# Nanobody design review: the GAF domain-containing protein from Hymenobacteraceae

The target is a GAF domain-containing protein from Hymenobacteraceae, and the binder is a 118-residue nanobody. Structures and binding outcomes alike are computer predictions, with nothing measured. Residues are numbered sequentially along each chain.

Target sequence: MGPKTDNLKMMRNEVSTSDDFSNELRDFKAALETSGVHGALRYLNKRTPHRYTGFYKYDGDTLRNLAIYDKYDPNVQKGEDAPMAATYCSLLQKQQALEIFDATEDVRVKGIVLTPVTSYCGVLVRDTNGFPFGSLCHFDMKRCQPRSTDFPLLQAAAEILYQHLHAV

Starting nanobody: QVQLVESGGGLVQAGGSLRLSCAASGSLDDVGFMGWYRQAPGKERELVAAILYRDGKPYYADSVKGRFTISRDNAKNTVYLQMNSLKPEDTAVYYCAAILAFGVLSYWGQGTQVTVSS

Structure prediction before any mutation:
Amino acid sequence: MGPKTDNLKMMRNEVSTSDDFSNELRDFKAALETSGVHGALRYLNKRTPHRYTGFYKYDGDTLRNLAIYDKYDPNVQKGEDAPMAATYCSLLQKQQALEIFDATEDVRVKGIVLTPVTSYCGVLVRDTNGFPFGSLCHFDMKRCQPRSTDFPLLQAAAEILYQHLHAV
Amino acid sequence: QVQLVESGGGLVQAGGSLRLSCAASGSLDDVGFMGWYRQAPGKERELVAAILYRDGKPYYADSVKGRFTISRDNAKNTVYLQMNSLKPEDTAVYYCAAILAFGVLSYWGQGTQVTVSS
Repeated sequence: MGPKTDNLKMMRNEVSTSDDFSNELRDFKAALETSGVHGALRYLNKRTPHRYTGFYKYDGDTLRNLAIYDKYDPNVQKGEDAPMAATYCSLLQKQQALEIFDATEDVRVKGIVLTPVTSYCGVLVRDTNGFPFGSLCHFDMKRCQPRSTDFPLLQAAAEILYQHLHAV
Repeated sequence: QVQLVESGGGLVQAGGSLRLSCAASGSLDDVGFMGWYRQAPGKERELVAAILYRDGKPYYADSVKGRFTISRDNAKNTVYLQMNSLKPEDTAVYYCAAILAFGVLSYWGQGTQVTVSS
């Protein structure tokens, strides 16, 4: 084993960016296997300050909630459907990923997407043909700063969650 | 903090009309949209129509486009659903809702039955 203290931390930090992601992804898969989609969202949510983590399906002008994790009410497993125009998830159809630190100052959404959601970190979920299926996102009514691993983990989780829903 | 009171449901023949009302009280400052959901026996609750709160833009599910109209009276804090050309498949309990964001943080009315007889 390596050194016990500062050298181990330094080596782990340099390798731990890759190891942290690999460990997080392994733990995500374990949470999905053990506790289903809700447990997988809980795992993702614990890694970010955002109150909510949501998994959504696009259905025309409707954004359908497939699952939700609410940090302040963890027993809630399902949210309601919403108009696409009332969500930042509508923007993901043109982009692979979207990060909003503070929507009141972000010109991409200010005055354009009318929602009280202030912070958002989301990725497009694609079907097996590569077409938009939905979104996987963290969001909050307050400013939140995502971790450096939030996007890579969300992108990997989105593919796994899609495959999980459509497994035969 | 937001209370919703629904009215206007009832029994109507196919092809008829009903108007639902939803009076809102309390602070609506953080509401993203208000709208109507419906749930028929044995089915999941579905969004029928909504009005985006800040700009008044309407939304309609495909199954009701052209037949239903959602509107808002800002002075009364009331949202209306005018339902025309009603069909038996419109039979459901209709719920008024105020939703803050992305389908979370919601307030609900008690529900009102709409029954469309053939």

## The site

The modelled site on the target combines a nonpolar floor with an acidic rim. Y52, Y56, L63, I68 and F139 lie on strands, flanked by the helix residues A85, A86 and C89 and the loop residues L114 to V117. E80 and D81 supply negative charge next to A82 and P83, and D61 supplies more nearby.

In the starting design, the binder's CDR3 covers the floor: F102 reaches T87, Y88, T115, V117, Y120 and F139, while V104 meets Y52, I68 and F139. G103 pairs backbone to backbone with E80. Binder residues F33, L47, L52 and Y59 surround P83, and R45 and K65 form salt bridges with E80 and D61.

## Y59D and L100Q

Y59, in the binder's CDR2, rested against the target's D61 and P83 and hydrogen-bonded to T62. L100, in CDR3, made only slight contact with T115, P116 and M141. The design with both mutations was a poorer predicted binder than the starting design, which stayed the incumbent. D59 kept P83 but placed a negative charge near D61, so repulsion is a likely cause. Q100 touched its neighbors as lightly as L100 had.

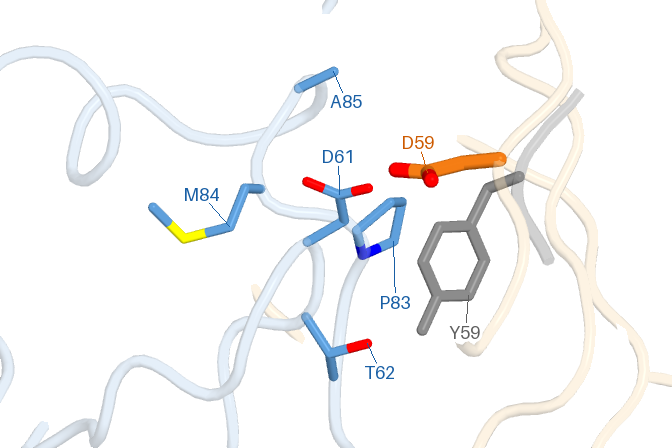
Y59D near target residues D61, T62, P83, M84 and A85, with the old side chain gray, the new one orange and the target's residues blue. Each close-up shows one of several predicted models, with close polar atoms joined by dashes; the text counts only contacts that most of the models share.

## Y59V and G103E

This design changed Y59 again, along with G103, the CDR3 glycine whose backbone paired with that of the target's E80. It too was predicted to bind less well than the incumbent, which was kept. V59 still met D61 and P83, without the bond to T62. E103 lay against Y52, I68 and G79, and its side chain hydrogen-bonded to the backbone of E80. The whole pose shifted, and F102 lost its backbone bond to Y56. A bulky, charged side chain replacing glycine may have forced that shift, though V59 could have contributed.

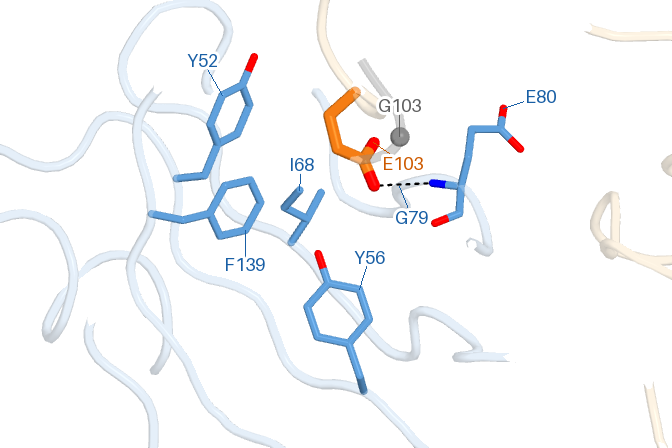
G103E with the old binder laid onto the new pose, beside target residues Y52, Y56, I68, G79, E80 and F139.

## F33Y and G103L

F33, in CDR1, sat against the target's A82 and P83; G103 held its backbone pairing with E80. Y33 would add a hydroxyl, and L103 a nonpolar side chain. The design scored far below the incumbent in the predictions and was dropped. The model did not settle on a reliable way of binding, so there are no contacts to interpret and no way to divide the blame between the two mutations.

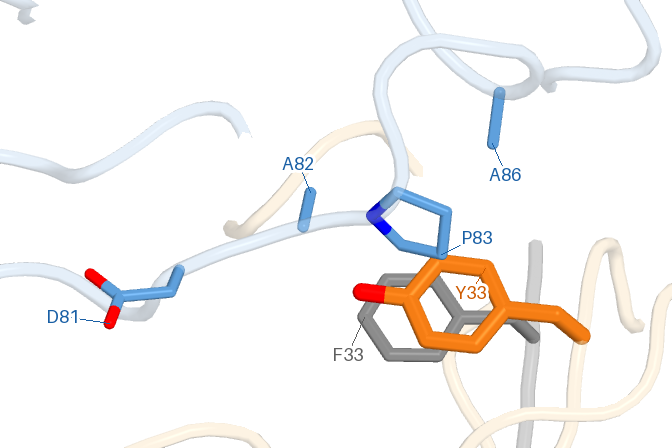
F33Y near target residues D81, A82, P83 and A86.

## Y59G and F102W

Here Y59 lost its side chain entirely, and F102, the binder's main nonpolar contact with the floor, became tryptophan. The result was a much poorer predicted binder, and the incumbent stood. G59 made only a glancing contact with L114. W102 kept just T115 of its former neighbors, and the pose moved, taking F33 off A82 and P83 and onto P116. The larger tryptophan probably did not fit where phenylalanine had, but the loss of Y59 clouds the reading.

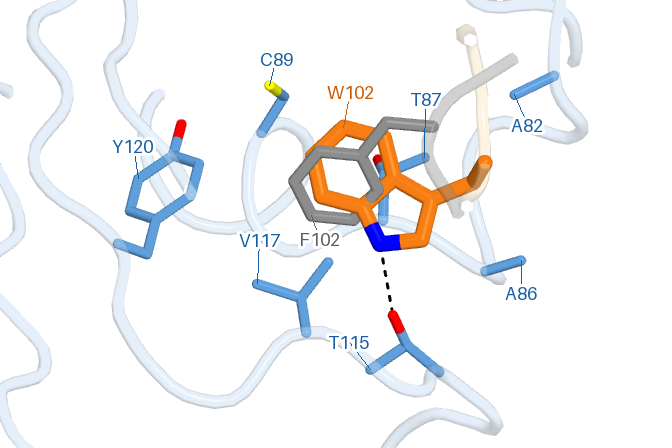
F102W near target residues A82, A86, T87, C89, T115, V117 and Y120.

## G32N, R54A and F102M

G32, in CDR1, lightly touched the target's L114 and P116. R54, in CDR2, lay against L114, and F102 occupied the floor as before. With all three mutations the design was a better predicted binder than the incumbent and replaced it. The side chain of N32 hydrogen-bonded to the backbone of L114 and met T115 and P116. A54 kept its contact with L114. M102 kept the backbone bond to Y56 and lay against Y56, T87, C89 and F139. The new polar contact from N32 plausibly helped, but the three mutations were not tested apart.

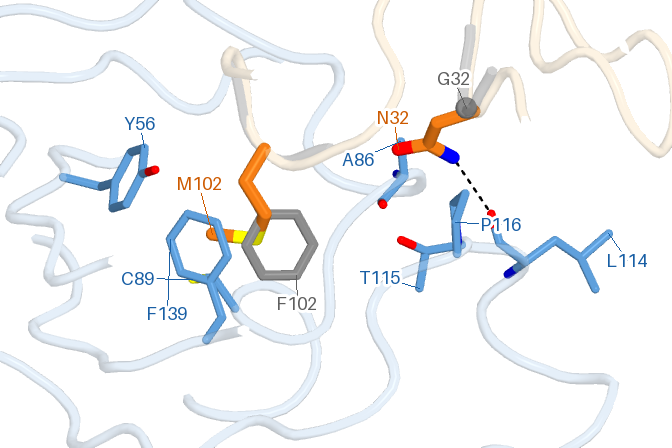
F102M and G32N near target residues Y56, A86, C89, L114, T115, P116 and F139.

## I99V and A101P

Both mutations fall in CDR3. I99 had no steady contact with the target, while A101 touched M141. This design scored above the incumbent in the predictions and took its place. V99 also stayed clear of the target, whereas P101 reached P116 and V117 as well as M141, and M102 gained L63. Proline's larger nonpolar surface is the likelier source of the gain, though V99 cannot be excluded.

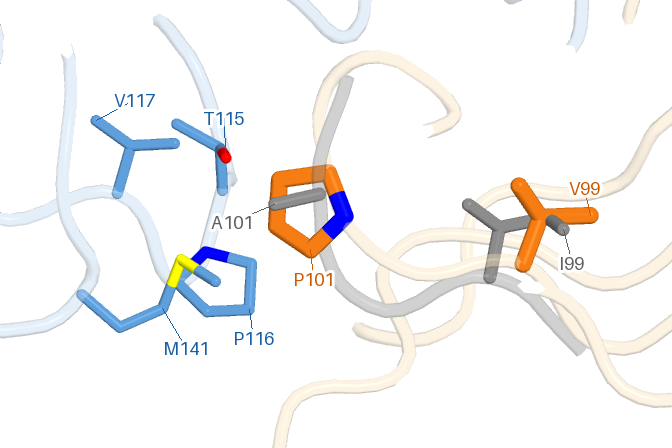
A101P and I99V near target residues T115, P116, V117 and M141.

## F33L and P101L

F33 still rested on the target's A82 and P83, and the newly adopted P101 on P116, V117 and M141. Replacing both with leucine gave a far poorer predicted binder, so the incumbent remained. L33 kept P83 but not A82. L101 gained Y52 and lost V117, while N32, L52 and M102 each lost a contact. E44 formed a salt bridge with K78, evidently too little to compensate. Leucine is nonpolar too, so the lost aromatic ring at 33 may matter, but the pair cannot be separated.

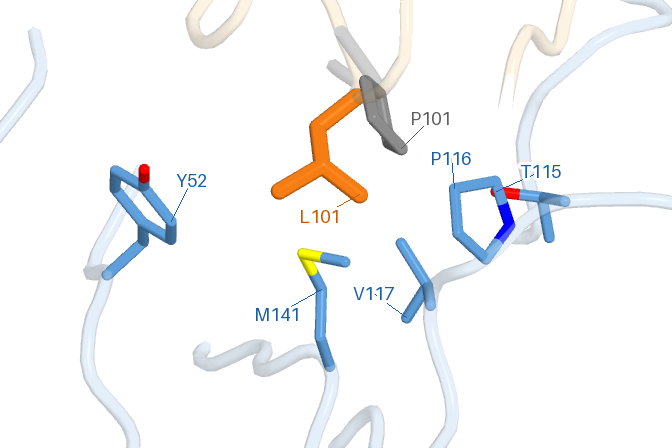
P101L near target residues Y52, T115, P116, V117 and M141.

## Y59N and P101A

Y59 now touched the target's D61, T62 and P83 and hydrogen-bonded to T62. This design put asparagine there and returned position 101 to alanine. It scored below the incumbent as a predicted binder and was not adopted. The side chain of N59 bonded to the backbone of D61 and stayed near P83, but its contact with T62 was gone. A101 touched only M141. Both mutations trimmed nonpolar surface, which probably explains the loss.

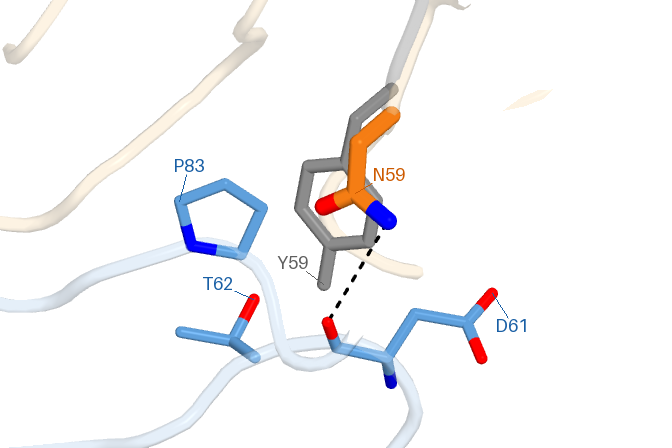
Y59N near target residues D61, T62 and P83.

## D30N, D55E and V104R

D30, in CDR1, grazed the target's P116 and M141; D55, in CDR2, sat on L114; V104, in CDR3, filled a nonpolar spot among Y52, I68 and F139. Together the mutations made a far poorer predicted binder, and the incumbent was retained. N30 and E55 kept their predecessors' contacts. R104 formed salt bridges with D70 and D73 but lost F139 and came close to the target's R51. Placing a positive charge near another, in nonpolar surroundings, likely cost more than the salt bridges returned.

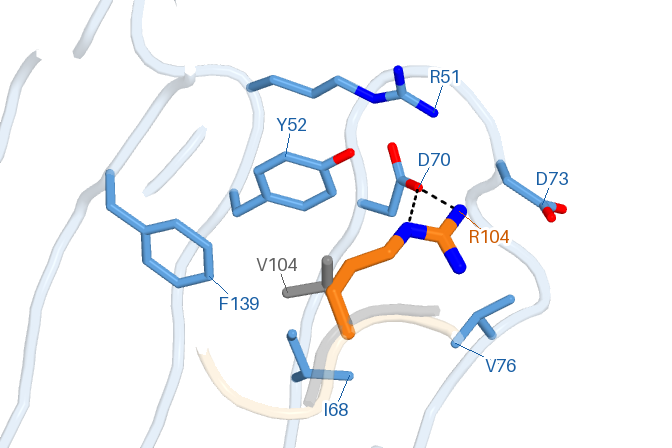
V104R near target residues R51, Y52, I68, D70, D73, V76 and F139.

## L52D, Y59L and V104T

L52, in CDR2, lay against the target's P83 and A86. Y59 held its place by D61, T62 and P83, and V104 its place on the floor. The design with all three mutations fell far below the incumbent in predicted binding and went no further. No dependable pose emerged, so the new contacts are unknown. D52 and T104 both bring polarity to nonpolar positions, a plausible cause, but their shares cannot be separated from that of L59.

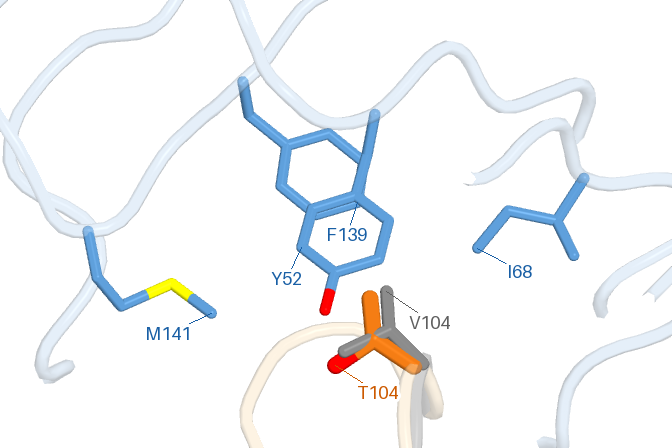
V104T near target residues Y52, I68, F139 and M141.

## V31I and L52Y

V31, in CDR1, only brushed the target's P116, while L52 sat on P83 and A86. Changing them to isoleucine and tyrosine produced a much poorer predicted binder, leaving the incumbent in place. I31 behaved like V31. Y52 kept both contacts, and its side chain even gained a hydrogen bond to the backbone of A86, yet N32 lost T115 and A54 lost L114. Tyrosine's extra bulk may have disturbed these neighbors, but the contacts do not account for so large a drop.

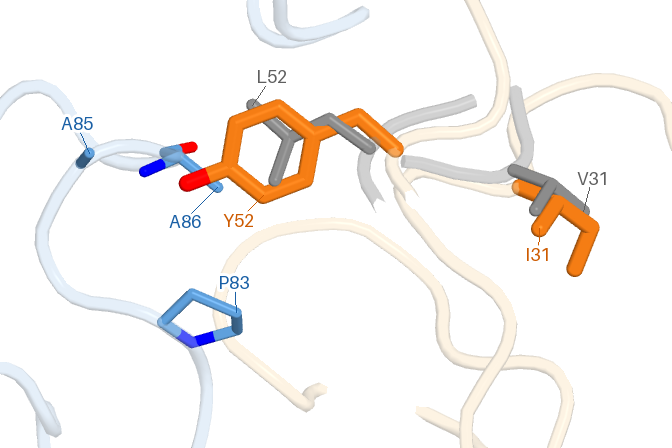
L52Y and V31I near target residues P83, A85 and A86.

## A54V, P101K and M102E

These three positions all faced nonpolar parts of the target: A54 met L114, P101 met P116, V117 and M141, and M102 met Y56, L63, T87, C89 and F139. The design was a far poorer predicted binder than the incumbent, which was kept. Again the prediction gave no trustworthy pose. Charged side chains at 101 and 102 are poorly suited to such surroundings, which is the likely reason, though V54 was never tested alone.

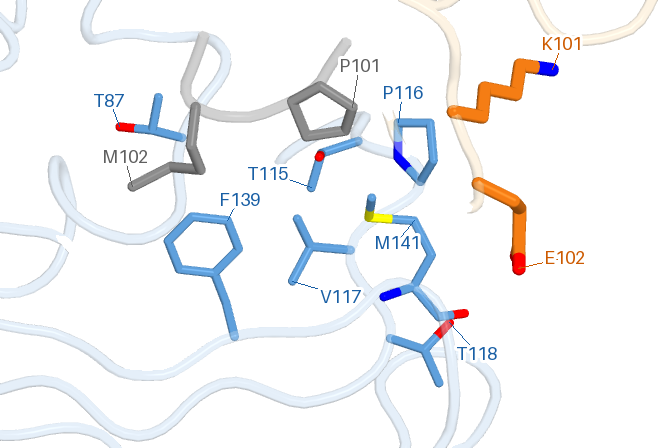
M102E and P101K, with the variant laid onto the earlier design's pose, beside target residues T87, T115, P116, V117, T118, F139 and M141.

## V31A, L52Y and Y59W

Tyrosine returned at position 52, now with alanine at 31 and tryptophan at 59, where Y59 had touched the target's D61, T62 and P83. Predicted binding was again far below the incumbent's, and the design was set aside. Y52 met P83, A86 and L114 and bonded to the backbone of A86. W59 kept D61 and P83 but lost T62. Elsewhere N32, L47 and M102 each lost a contact, while E44 gained a salt bridge with R64. Tryptophan's size may have been a poor match beside T62, but the mixture leaves this open.

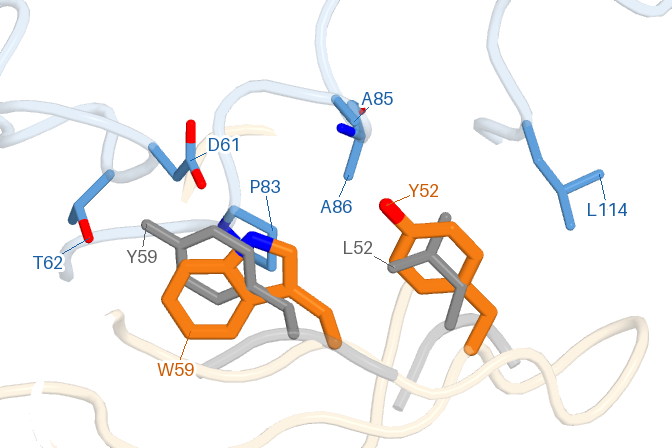
Y59W and L52Y near target residues D61, T62, P83, A85, A86 and L114.

## L52F, Y59A and S106M

This design changed L52 and Y59 once more, together with S106, a CDR3 residue lightly touching the target's E80. It was a much poorer predicted binder, and the incumbent held. F52 met A86 and L114 but left P83. A59 had no steady contact, and M106 lay against E80. N32 lost its bond to L114, F33 lost A82 and Y37 lost E80. The small alanine probably left the area around D61 and P83 uncovered, though F52 may also have done harm.

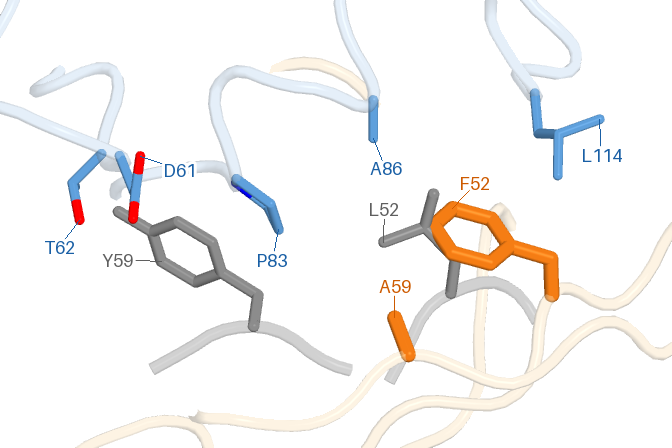
L52F and Y59A near target residues D61, T62, P83, A86 and L114.

## D30N, Y59F and S106A

D30 grazed the target's P116 and M141, Y59 touched D61, T62 and P83 and bonded to T62, and S106 lightly met E80. The design with these three mutations was a better predicted binder and became the new incumbent. F59 kept all three neighbors without the hydrogen bond, N30 settled against P116, and A106 changed little. The aromatic ring at 59 seems to matter more than its hydroxyl, although the gain belongs to the set.

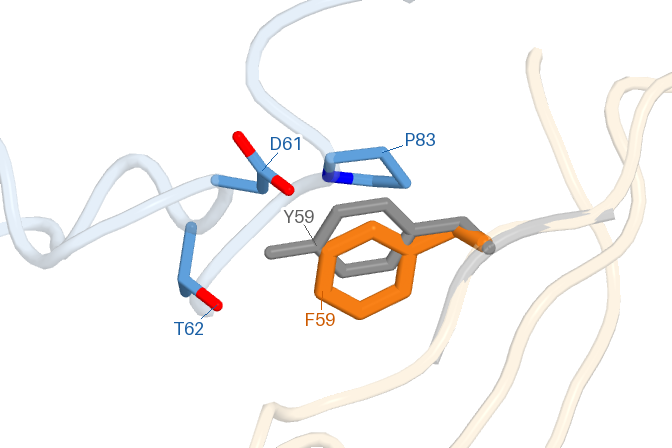
Y59F near target residues D61, T62 and P83.

## F33L, L52F and G103F

F33 rested on the target's A82 and P83, L52 on P83 and A86, and G103 still paired with the backbone of E80. Changing all three gave a far poorer predicted binder than the incumbent, which was unchanged. The model offered no reliable pose. A large side chain in place of glycine is a likely problem, but the other two mutations may share the blame.

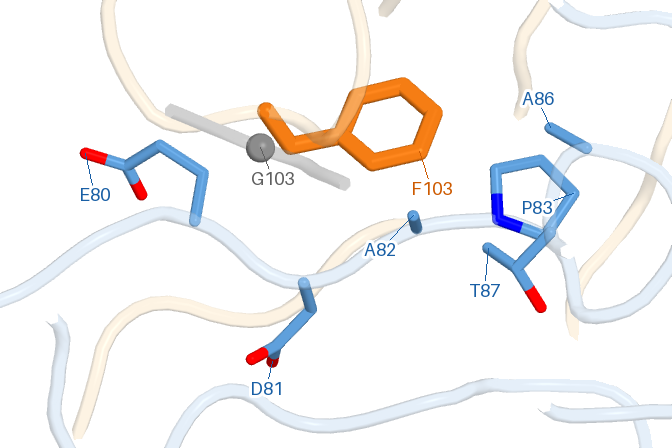
G103F near target residues E80, D81, A82, P83, A86 and T87.

## A50S, F59L and G103M

A50, in CDR2, lightly touched the target's P83; F59 covered D61, T62 and P83; G103 paired with E80. The combined design scored far below the incumbent in the predictions and was rejected. S50 sat more firmly on P83, but L59 kept only that residue. M103 spread over Y56, L63, G79, E80, D81 and A82 while losing the backbone pairing. That lost bond probably outweighed the added contacts, with L59 a possible contributor.

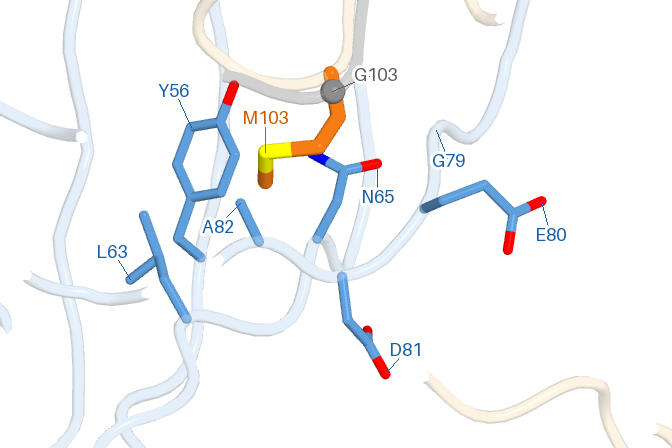
G103M near target residues Y56, L63, N65, G79, E80, D81 and A82.

## The final design

The best design overall is the incumbent adopted with D30N, Y59F and S106A, which also carries G32N, R54A, I99V, A101P and F102M. It is a far better predicted binder than the starting nanobody, with a confident modelled interface.

Final nanobody: QVQLVESGGGLVQAGGSLRLSCAASGSLDNVNFMGWYRQAPGKERELVAAILYADGKPFYADSVKGRFTISRDNAKNTVYLQMNSLKPEDTAVYYCAAVLPMGVLAYWGQGTQVTVSS

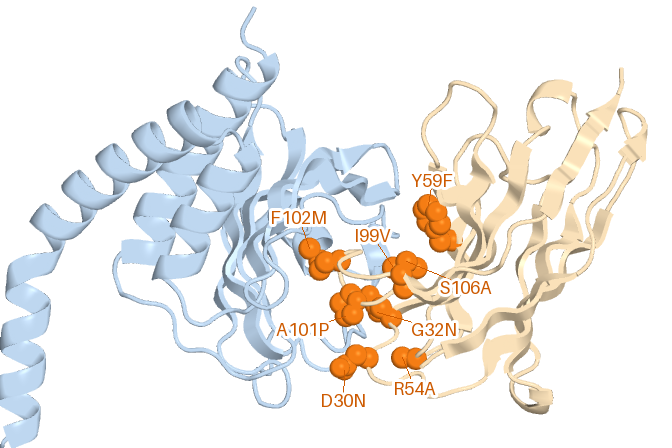
The whole final complex, with the target pale blue, the binder pale orange and the side chains that differ from the start shown as orange spheres.

## What this target wants from a binder

The predictions favor a CDR3 that is nonpolar and closely fitted. Position 102 accepted phenylalanine and then methionine against the target's Y56, T87 and F139; tryptophan and glutamate there came with large losses. Valine suits 104, where arginine and threonine both accompanied far poorer designs. Proline at 101 is favored beside P116, V117 and M141. Glycine at 103 looks important: glutamate, leucine, phenylalanine and methionine all appeared in poorer designs, though never alone.

Around P83, the predictions favor phenylalanine at 33, leucine at 52 and a phenylalanine or tyrosine ring at 59. Smaller, nonaromatic or acidic replacements at 59 fared worse, as did tryptophan, always alongside other mutations. At the L114 to P116 loop, asparagine at 32 offers a suitable polar side chain, with a small alanine at 54.

R45 and K65 answer the acidic E80 and D61 and are worth keeping, though neither was varied. What to avoid is negative charge near D61, charge on the nonpolar floor, and any side chain at 103. Since most mutations were tested in groups, single changes at 33, 52 and 103 would be the most informative next designs.